Scientist: The target is a membrane-anchored ubiquitin-fold protein from Streptophytina.

Target sequence: MASEDLIQVKFRLADGSDIGPSKYSPTTTVGSLKEMMLSQWPQENGPKTINDLKLINAGKILENDKTLAESRSPVSEVPGGIITMLAVVRPPMPDKNNEKLQDGSPKQTSCPCMIL

Starting antibody Fv, with heavy (HC) and light (LC) chains each numbered sequentially: VH: EVQLQQSGPELVQPGASVKISCKTSGYTFTRYDMHWVKQSHGKSLEWIGGIYPGNGKTSYKQSFKDKATLTVDKSSSTAYMELNSLTSEDSAVYYCATNYSVYWGQGTLVTVSA VL: DILLTQSPAILSVSPGERVSFSCRASQSVDAELHWFQQRINGSPRLLIEYISNPGSGIPSRFSGSGSGTDFTLTINSVESEDIADYYCQQHQYFKSTFGSGTKLEIK

In silico complex, binder last:
Amino acid sequence: MASEDLIQVKFRLADGSDIGPSKYSPTTTVGSLKEMMLSQWPQENGPKTINDLKLINAGKILENDKTLAESRSPVSEVPGGIITMLAVVRPPMPDKNNEKLQDGSPKQTSCPCMIL
Amino acid sequence: EVQLQQSGPELVQPGASVKISCKTSGYTFTRYDMHWVKQSHGKSLEWIGGIYPGNGKTSYKQSFKDKATLTVDKSSSTAYMELNSLTSEDSAVYYCATNYSVYWGQGTLVTVSA
Amino acid sequence: DILLTQSPAILSVSPGERVSFSCRASQSVDAELHWFQQRINGSPRLLIEYISNPGSGIPSRFSGSGSGTDFTLTINSVESEDIADYYCQQHQYFKSTFGSGTKLEIK
């Protein structure tokens, strides 16, 4: 019987080098991919946490809780080919409203008012 | 919060050199690229070069290789750009910007007197 | 180096109109195409990163699209505060290029 179809992905770094390609389960989350990349980062002084790393596929920044299957782009994929994602080390965007009370609850109302 | 604070305006004579600073705070200086951008009055943005503070690696636009020198001081989280042999063509506002230009300094006006 | 050509040089529109800015690259870019706004006497401000992803705090009226060599920034309903110059930018292997810019004027 057919085994789980694996997705072949490589990650293009800012200097033009690649991590991979490697095969992953369609159910692999973006967050899990980032964790693996942190442990395999080829250069010194790589990202320290998954929040320092953005993965981009077909012009979309991928969300940590999404799976590879949810993050694919049929338009950009080559049949039987390798999905190439950009991997960018970038500091988190500063939070203008400093929501200390959202340690565990970051979402707020439509109003961007001060939380404190 | 991330801040890039540049040194103040410079009025200099032709043939002189100037060194512009870009002091950073609110992020880990050594983990992200720093880029420098020129904007002459009424003109578009022009990339000069970049430096990776973690290892000092630099990259320059070809036309700036003999004009600009990029350095960093890790202990003060400050990036520098030195412009040499100044001419009136170098009169411009100069910006520092970090990590794909998400954060920008306020700009430094350099005026090379006639 | 990659050349970014922006057209037109000037867009003049009425408040509330939809406007589109064009950026064409001399060769394909790997989604590393960004858009910036620069108001008079201001530093550039990131609007859209990686073709179509709005930056933090960017109004929903701004959107980006495109692929390959042709890219578009769109404001679906122009407001007076949008008077500015708009630039596209790309990165290539630790190098960067800016487009020539498009000035937005409000009639």

All structures and binding effects discussed here are computed predictions, not measurements.

What happens with HC V102Y/LC D30E?

Colleague: HC Val102 grazes target Arg90, and LC Asp30 forms a salt bridge with target Arg12. The pair is predicted to be neutral. The pose shifts, Tyr102 finds no steady contact, and Glu30 only brushes target Arg12 and Leu86. A new hydrogen bond from HC Tyr32 to the target's Met93 backbone may offset the lost bridge. We keep the starting design.

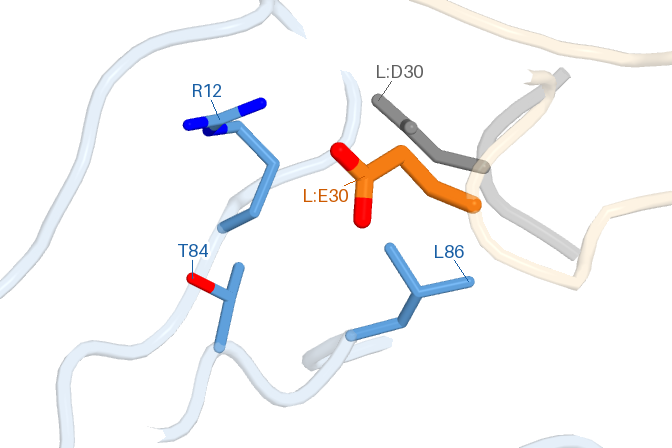
LC D30E near target Arg12 and Leu86, with the old side chain gray, the new one orange and target residues blue. Throughout, dashed lines are the polar contacts of just the one model drawn; the discussion ignores those that don't recur across predictions.

Scientist: What about LC N53D?

Colleague: Asn53 hydrogen-bonds to the backbone of target Gly59 and Ile61 and packs against Ile61. The mutation is predicted to diminish binding, and no reliable pose emerges. Aspartate has a similar shape but lacks the amide's hydrogen-bond donor, which this backbone probably needs.

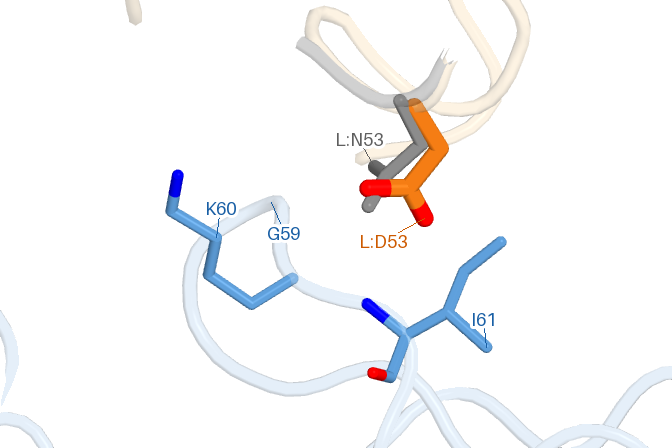
LC N53D overlaid on the earlier pose, beside target Gly59, Lys60 and Ile61.

Scientist: And HC Y100I?

Colleague: Tyr100 rests against target Val88. Isoleucine is predicted to leave binding about the same, so the lead stands. In a shifted pose it packs against target Arg90 instead, suggesting that the ring is dispensable.

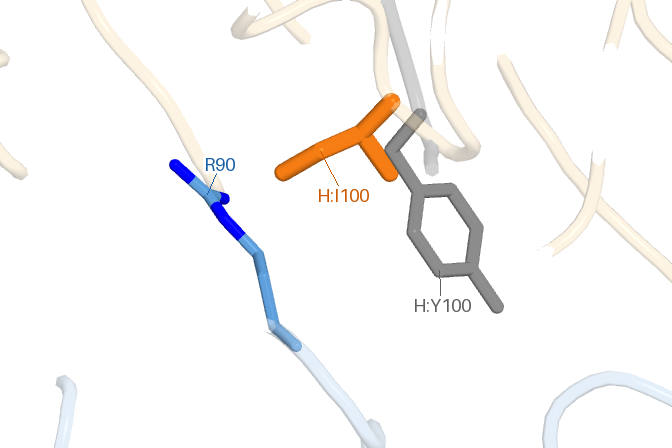
HC Y100I by target Arg90, with the old binder overlaid on the new pose.

Scientist: What does HC V102F do?

Colleague: It replaces the valine that skims target Arg90, and is predicted to be strongly deleterious, with no dependable pose. Tyrosine was tolerated here alongside LC D30E, so bulk alone is an unlikely cause. Its hydroxyl may suit these polar surroundings better.

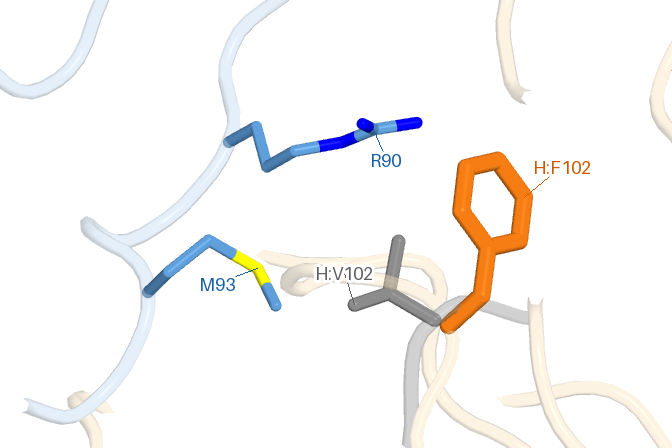
HC V102F overlaid on the earlier pose, near target Arg90 and Met93.

Scientist: How does LC D30E/E32Y fare?

Colleague: Asp30 pairs with target Arg12, while Glu32 lies against target Leu86. This variant is predicted to boost binding and becomes the current lead. The pose adjusts, with Glu30 keeping the salt bridge and Tyr32 packing on Leu86. A ring plausibly suits leucine better than a carboxylate does, though neither mutation appears alone.

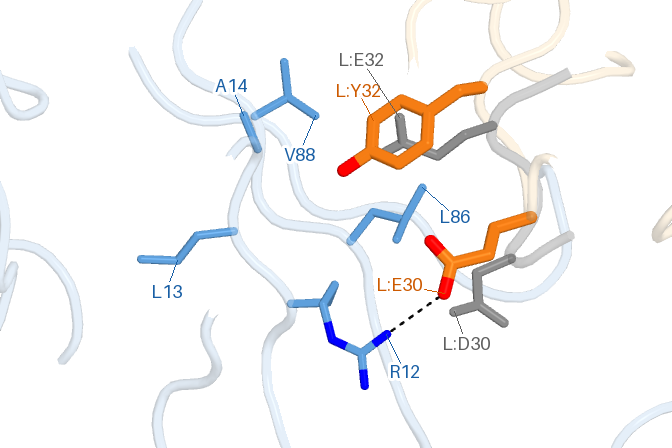
LC D30E/E32Y with target Arg12, Leu86 and Val88.

Scientist: What about HC D33R/S59H with LC A31T?

Colleague: HC Asp33 has no steady contact, HC Ser59 grazes target Leu116, and LC Ala31 packs against target Leu86. Together they are predicted to diminish binding sharply, leaving no trustworthy pose. Added positive charge or crowding near Leu86 could be responsible, but the effects are inseparable.

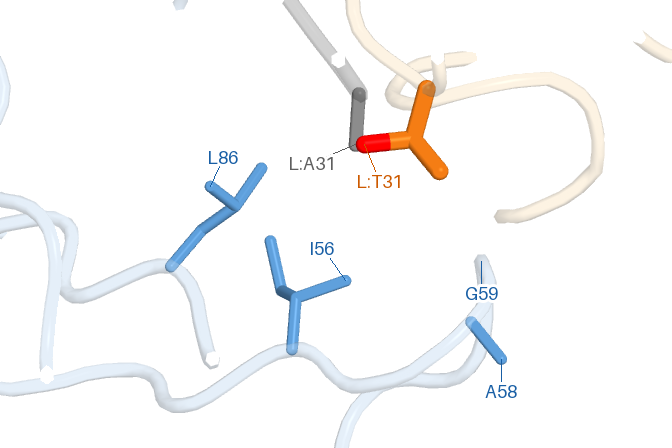
LC A31T among target Ile56, Ala58, Gly59 and Leu86.

Scientist: And HC Y100G/V102Y with LC A31S?

Colleague: In the current lead, HC Tyr100 packs against target Val88, Arg90 and Cys111 and hydrogen-bonds to the Val89 backbone. HC Val102 has no stable partner, and LC Ala31 touches target Leu86. The combination is predicted to be beneficial, and all three carry forward. In the shifted pose, Gly100 only brushes target Arg90, Tyr102 packs against it, and Ser31 hydrogen-bonds to the target's Gly59 backbone. Removing one ring may make room for the other, but the credit belongs to the set.

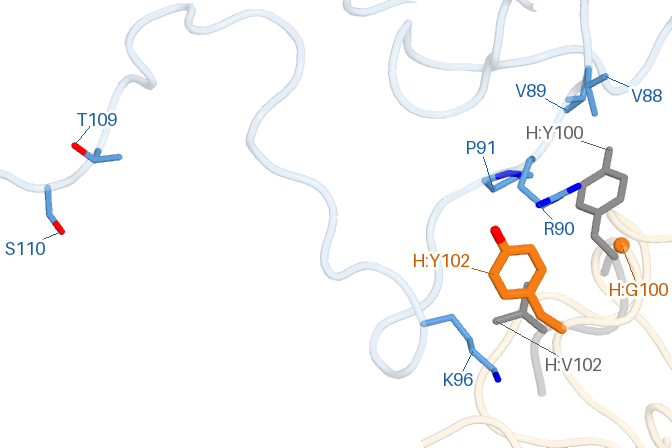
HC Y100G/V102Y near target Val88, Val89, Arg90 and Pro91.

Scientist: What comes of HC Y32N with LC S31I/Y93L?

Colleague: HC Tyr32 covers target Arg90, Pro91 and Met93 and hydrogen-bonds to the Pro91 backbone. LC Ser31 bonds to target Gly59, and LC Tyr93 lies against target Arg12 and Gly16. The variant is predicted to be highly deleterious and yields no credible pose. Losing the rings and the serine hydroxyl together probably removes too much support.

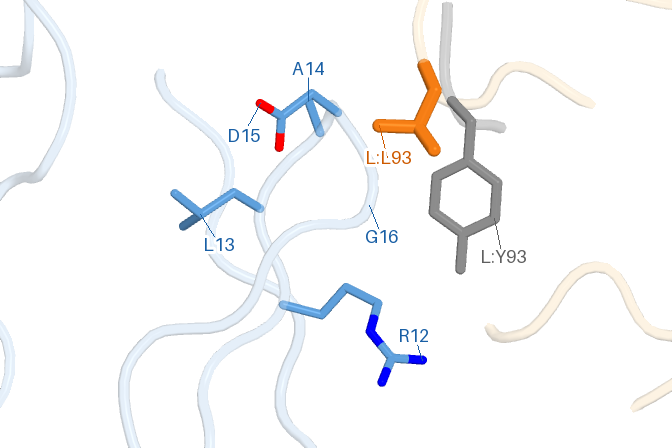
LC Y93L overlaid on the earlier pose, beside target Arg12, Asp15 and Gly16.

Scientist: What about HC N99E?

Colleague: Asn99 makes only glancing contact with target Arg90 and Met93. Glutamate is predicted to boost binding, giving a new lead. It packs against Arg90 and forms salt bridges with target Arg90 and Lys107, so its reach and charge likely suit this basic patch. As the pose shifts, LC Glu49 loses its Arg90 bridge, HC Tyr27 gains packing on target Pro94, and HC Tyr32 switches its backbone hydrogen bond from target Pro91 to Pro92.

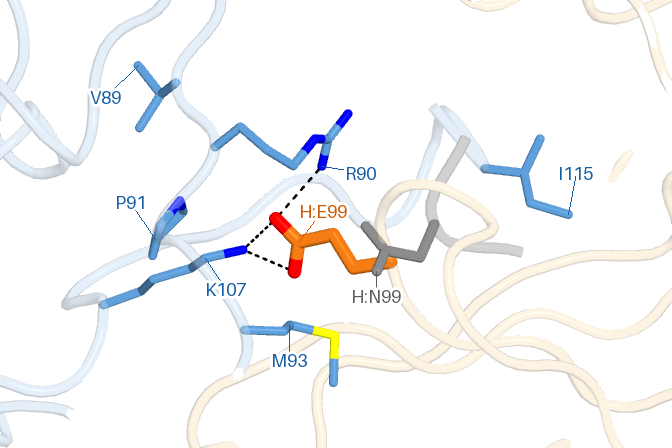
HC N99E with target Arg90, Met93 and Lys107.

Scientist: How about HC Y32F/Y102R?

Colleague: Tyr32 lies along target Pro91, Pro92 and Met93, bonding to the Pro92 backbone, and Tyr102 now touches Met93. A large drop in binding is predicted. The pose moves, and Phe32 keeps Pro91 and Met93 but cannot make the hydroxyl bond. Arg102 sits against target Arg90, where like charges probably repel. Either could contribute.

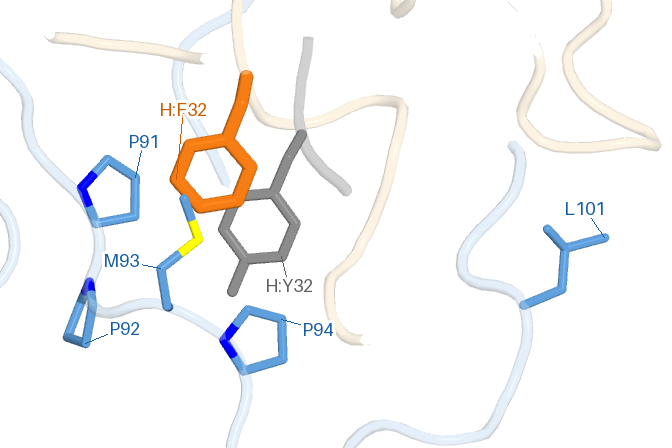
HC Y32F beside target Pro91, Pro92 and Met93.

Scientist: And HC Y52F/S101H?

Colleague: Tyr52 packs against target Lys107 and Ser110 and hydrogen-bonds to the Lys107 backbone. Ser101 shares a main-chain hydrogen bond with target Ile115. The pair is predicted to be deleterious. Neither replacement holds a steady contact in the shifted pose, and HC Asp33 loses its bridge to target Lys107. The missing hydroxyl or bulkier histidine may dislodge the target's tail.

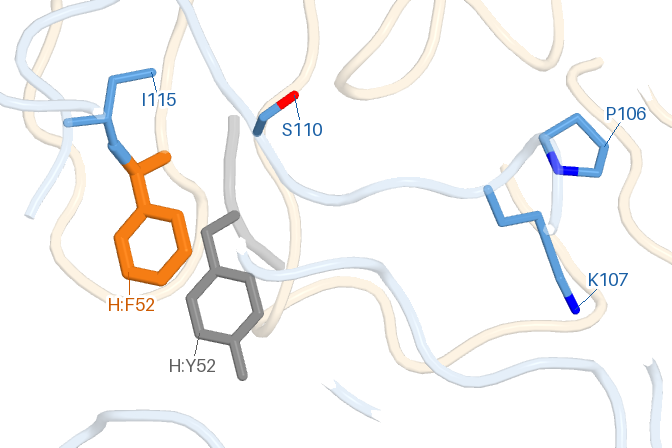
HC Y52F near target Lys107, Ser110 and Ile115.

Scientist: What happens with HC Y32N/E99Q and LC Y50I?

Colleague: HC Tyr32 holds target Pro91 through Met93, HC Glu99 bridges target Arg90 and Lys107, and LC Tyr50 covers target Ile56, Ile61 and Val88. This set is predicted to diminish binding greatly, and no convincing pose results. Glutamine removes the charge while the other replacements offer less packing surface, so several anchors probably weaken together.

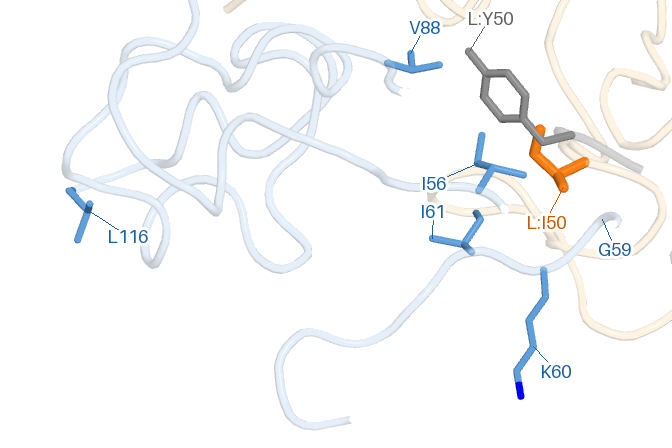
LC Y50I with target Ile56, Ile61 and Val88.

Scientist: What about HC Y32D/Y103F with LC Y93S?

Colleague: HC Tyr32 sits on that same proline-rich stretch. HC Tyr103 packs against target Met93 and hydrogen-bonds to the Pro94 backbone, while LC Tyr93 rests on target Gly16. The variant is predicted to be strongly deleterious. It adopts a different pose, where Asp32 just grazes target Pro91, Ser93 scarcely reaches Gly16, and Phe103 has no steady partner. Lost rings and backbone bonds are likely causes.

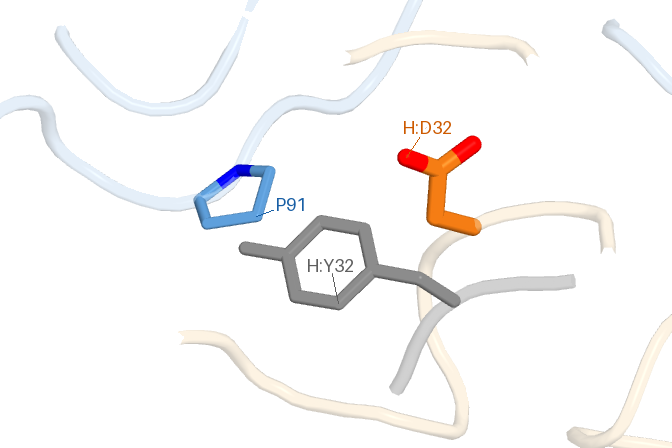
HC Y32D by target Pro91, with the old binder overlaid on the new pose.

Scientist: And HC E99N/G100Y, restoring those starting residues?

Colleague: Glu99 pairs with target Arg90 and Lys107, and Gly100 makes a main-chain hydrogen bond with target Ile115. The reversion is predicted to diminish binding. In a shifted pose, Asn99 only skims target Arg90 and Met93, and Tyr100 packs against target Cys113. LC Glu49 regains its Arg90 bridge, apparently without compensating. This fits the earlier gain from glutamate, though Tyr100 may also contribute.

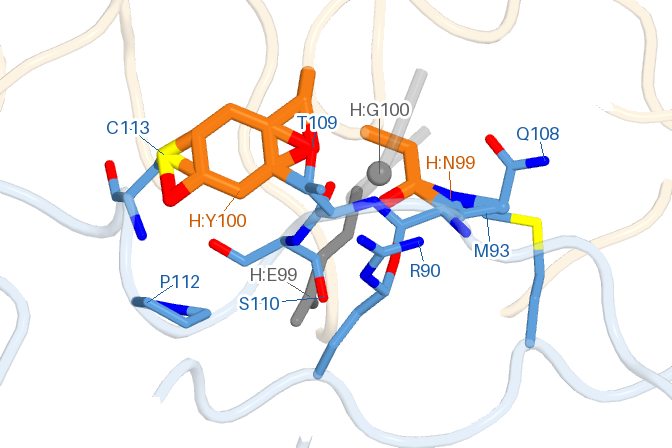
HC E99N/G100Y near target Arg90, Met93 and Cys113.

Scientist: What does LC H91D do?

Colleague: His91 packs against target Met114 and Leu116. The mutation is predicted to be beneficial and joins the lead. Asp91 has no steady target contact, and HC His35 also releases target Met114 and Ile115, while LC Ser56 gains a hydrogen bond to target Asp95. These contacts do not clearly explain the gain.

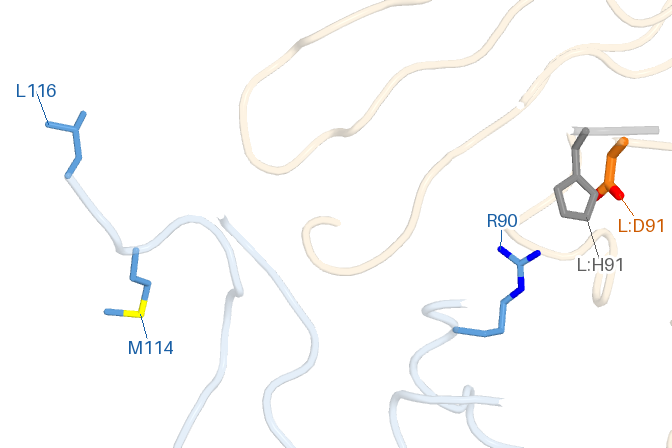
LC H91D with target Arg90, Met114 and Leu116.

Scientist: Which design is best overall?

Colleague: The one carrying HC N99E/Y100G/V102Y and LC D30E/A31S/E32Y/H91D. It is predicted to bind far better than the start, with a confidently modelled interface.

Its sequence is: VH: EVQLQQSGPELVQPGASVKISCKTSGYTFTRYDMHWVKQSHGKSLEWIGGIYPGNGKTSYKQSFKDKATLTVDKSSSTAYMELNSLTSEDSAVYYCATEGSYYWGQGTLVTVSA VL: DILLTQSPAILSVSPGERVSFSCRASQSVESYLHWFQQRINGSPRLLIEYISNPGSGIPSRFSGSGSGTDFTLTINSVESEDIADYYCQQDQYFKSTFGSGTKLEIK

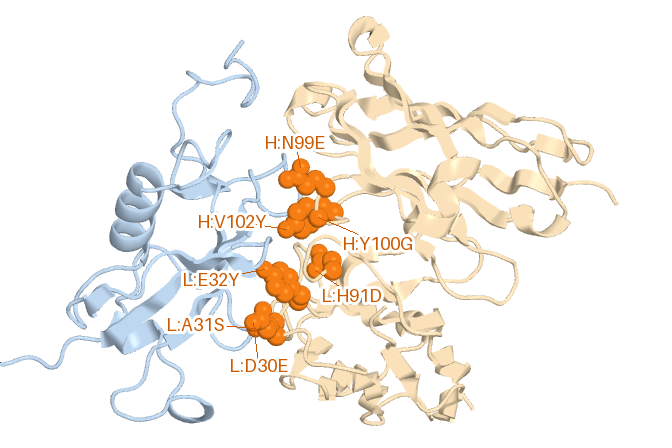
The whole final complex, with the target pale blue, the binder pale orange and side chains that differ from the start as orange spheres.

Scientist: So what does this target want from a binder?

Colleague: The predictions favor acidic side chains facing its basic residues: HC Glu99 at target Arg90, which has support from a single mutation, plus LC Glu30 at Arg12 and LC Glu49 at Lys54.

They also favor tyrosines. HC Tyr32 and Tyr103 combine packing with backbone hydrogen bonds along target Pro91 through Pro94, and HC Tyr102 lies against Arg90. LC Tyr32 covers target Leu86, LC Tyr50 covers Ile56, Ile61 and Val88, and LC Tyr93 meets Asp15 and Gly16. Much of this evidence comes from combined mutations.

The target's backbone at Gly59 and Ile61 suits small, neutral hydrogen-bonding residues, namely LC Ser31, Ser52 and Asn53. HC position 100 can do without a ring, and LC position 91 does better as aspartate than histidine, for unclear reasons.

The predictions argue against aspartate at LC position 53, phenylalanine at HC position 102 and, less directly, positive charge beside target Arg90 or stripping the interface tyrosines of their rings or backbone-bonding hydroxyls.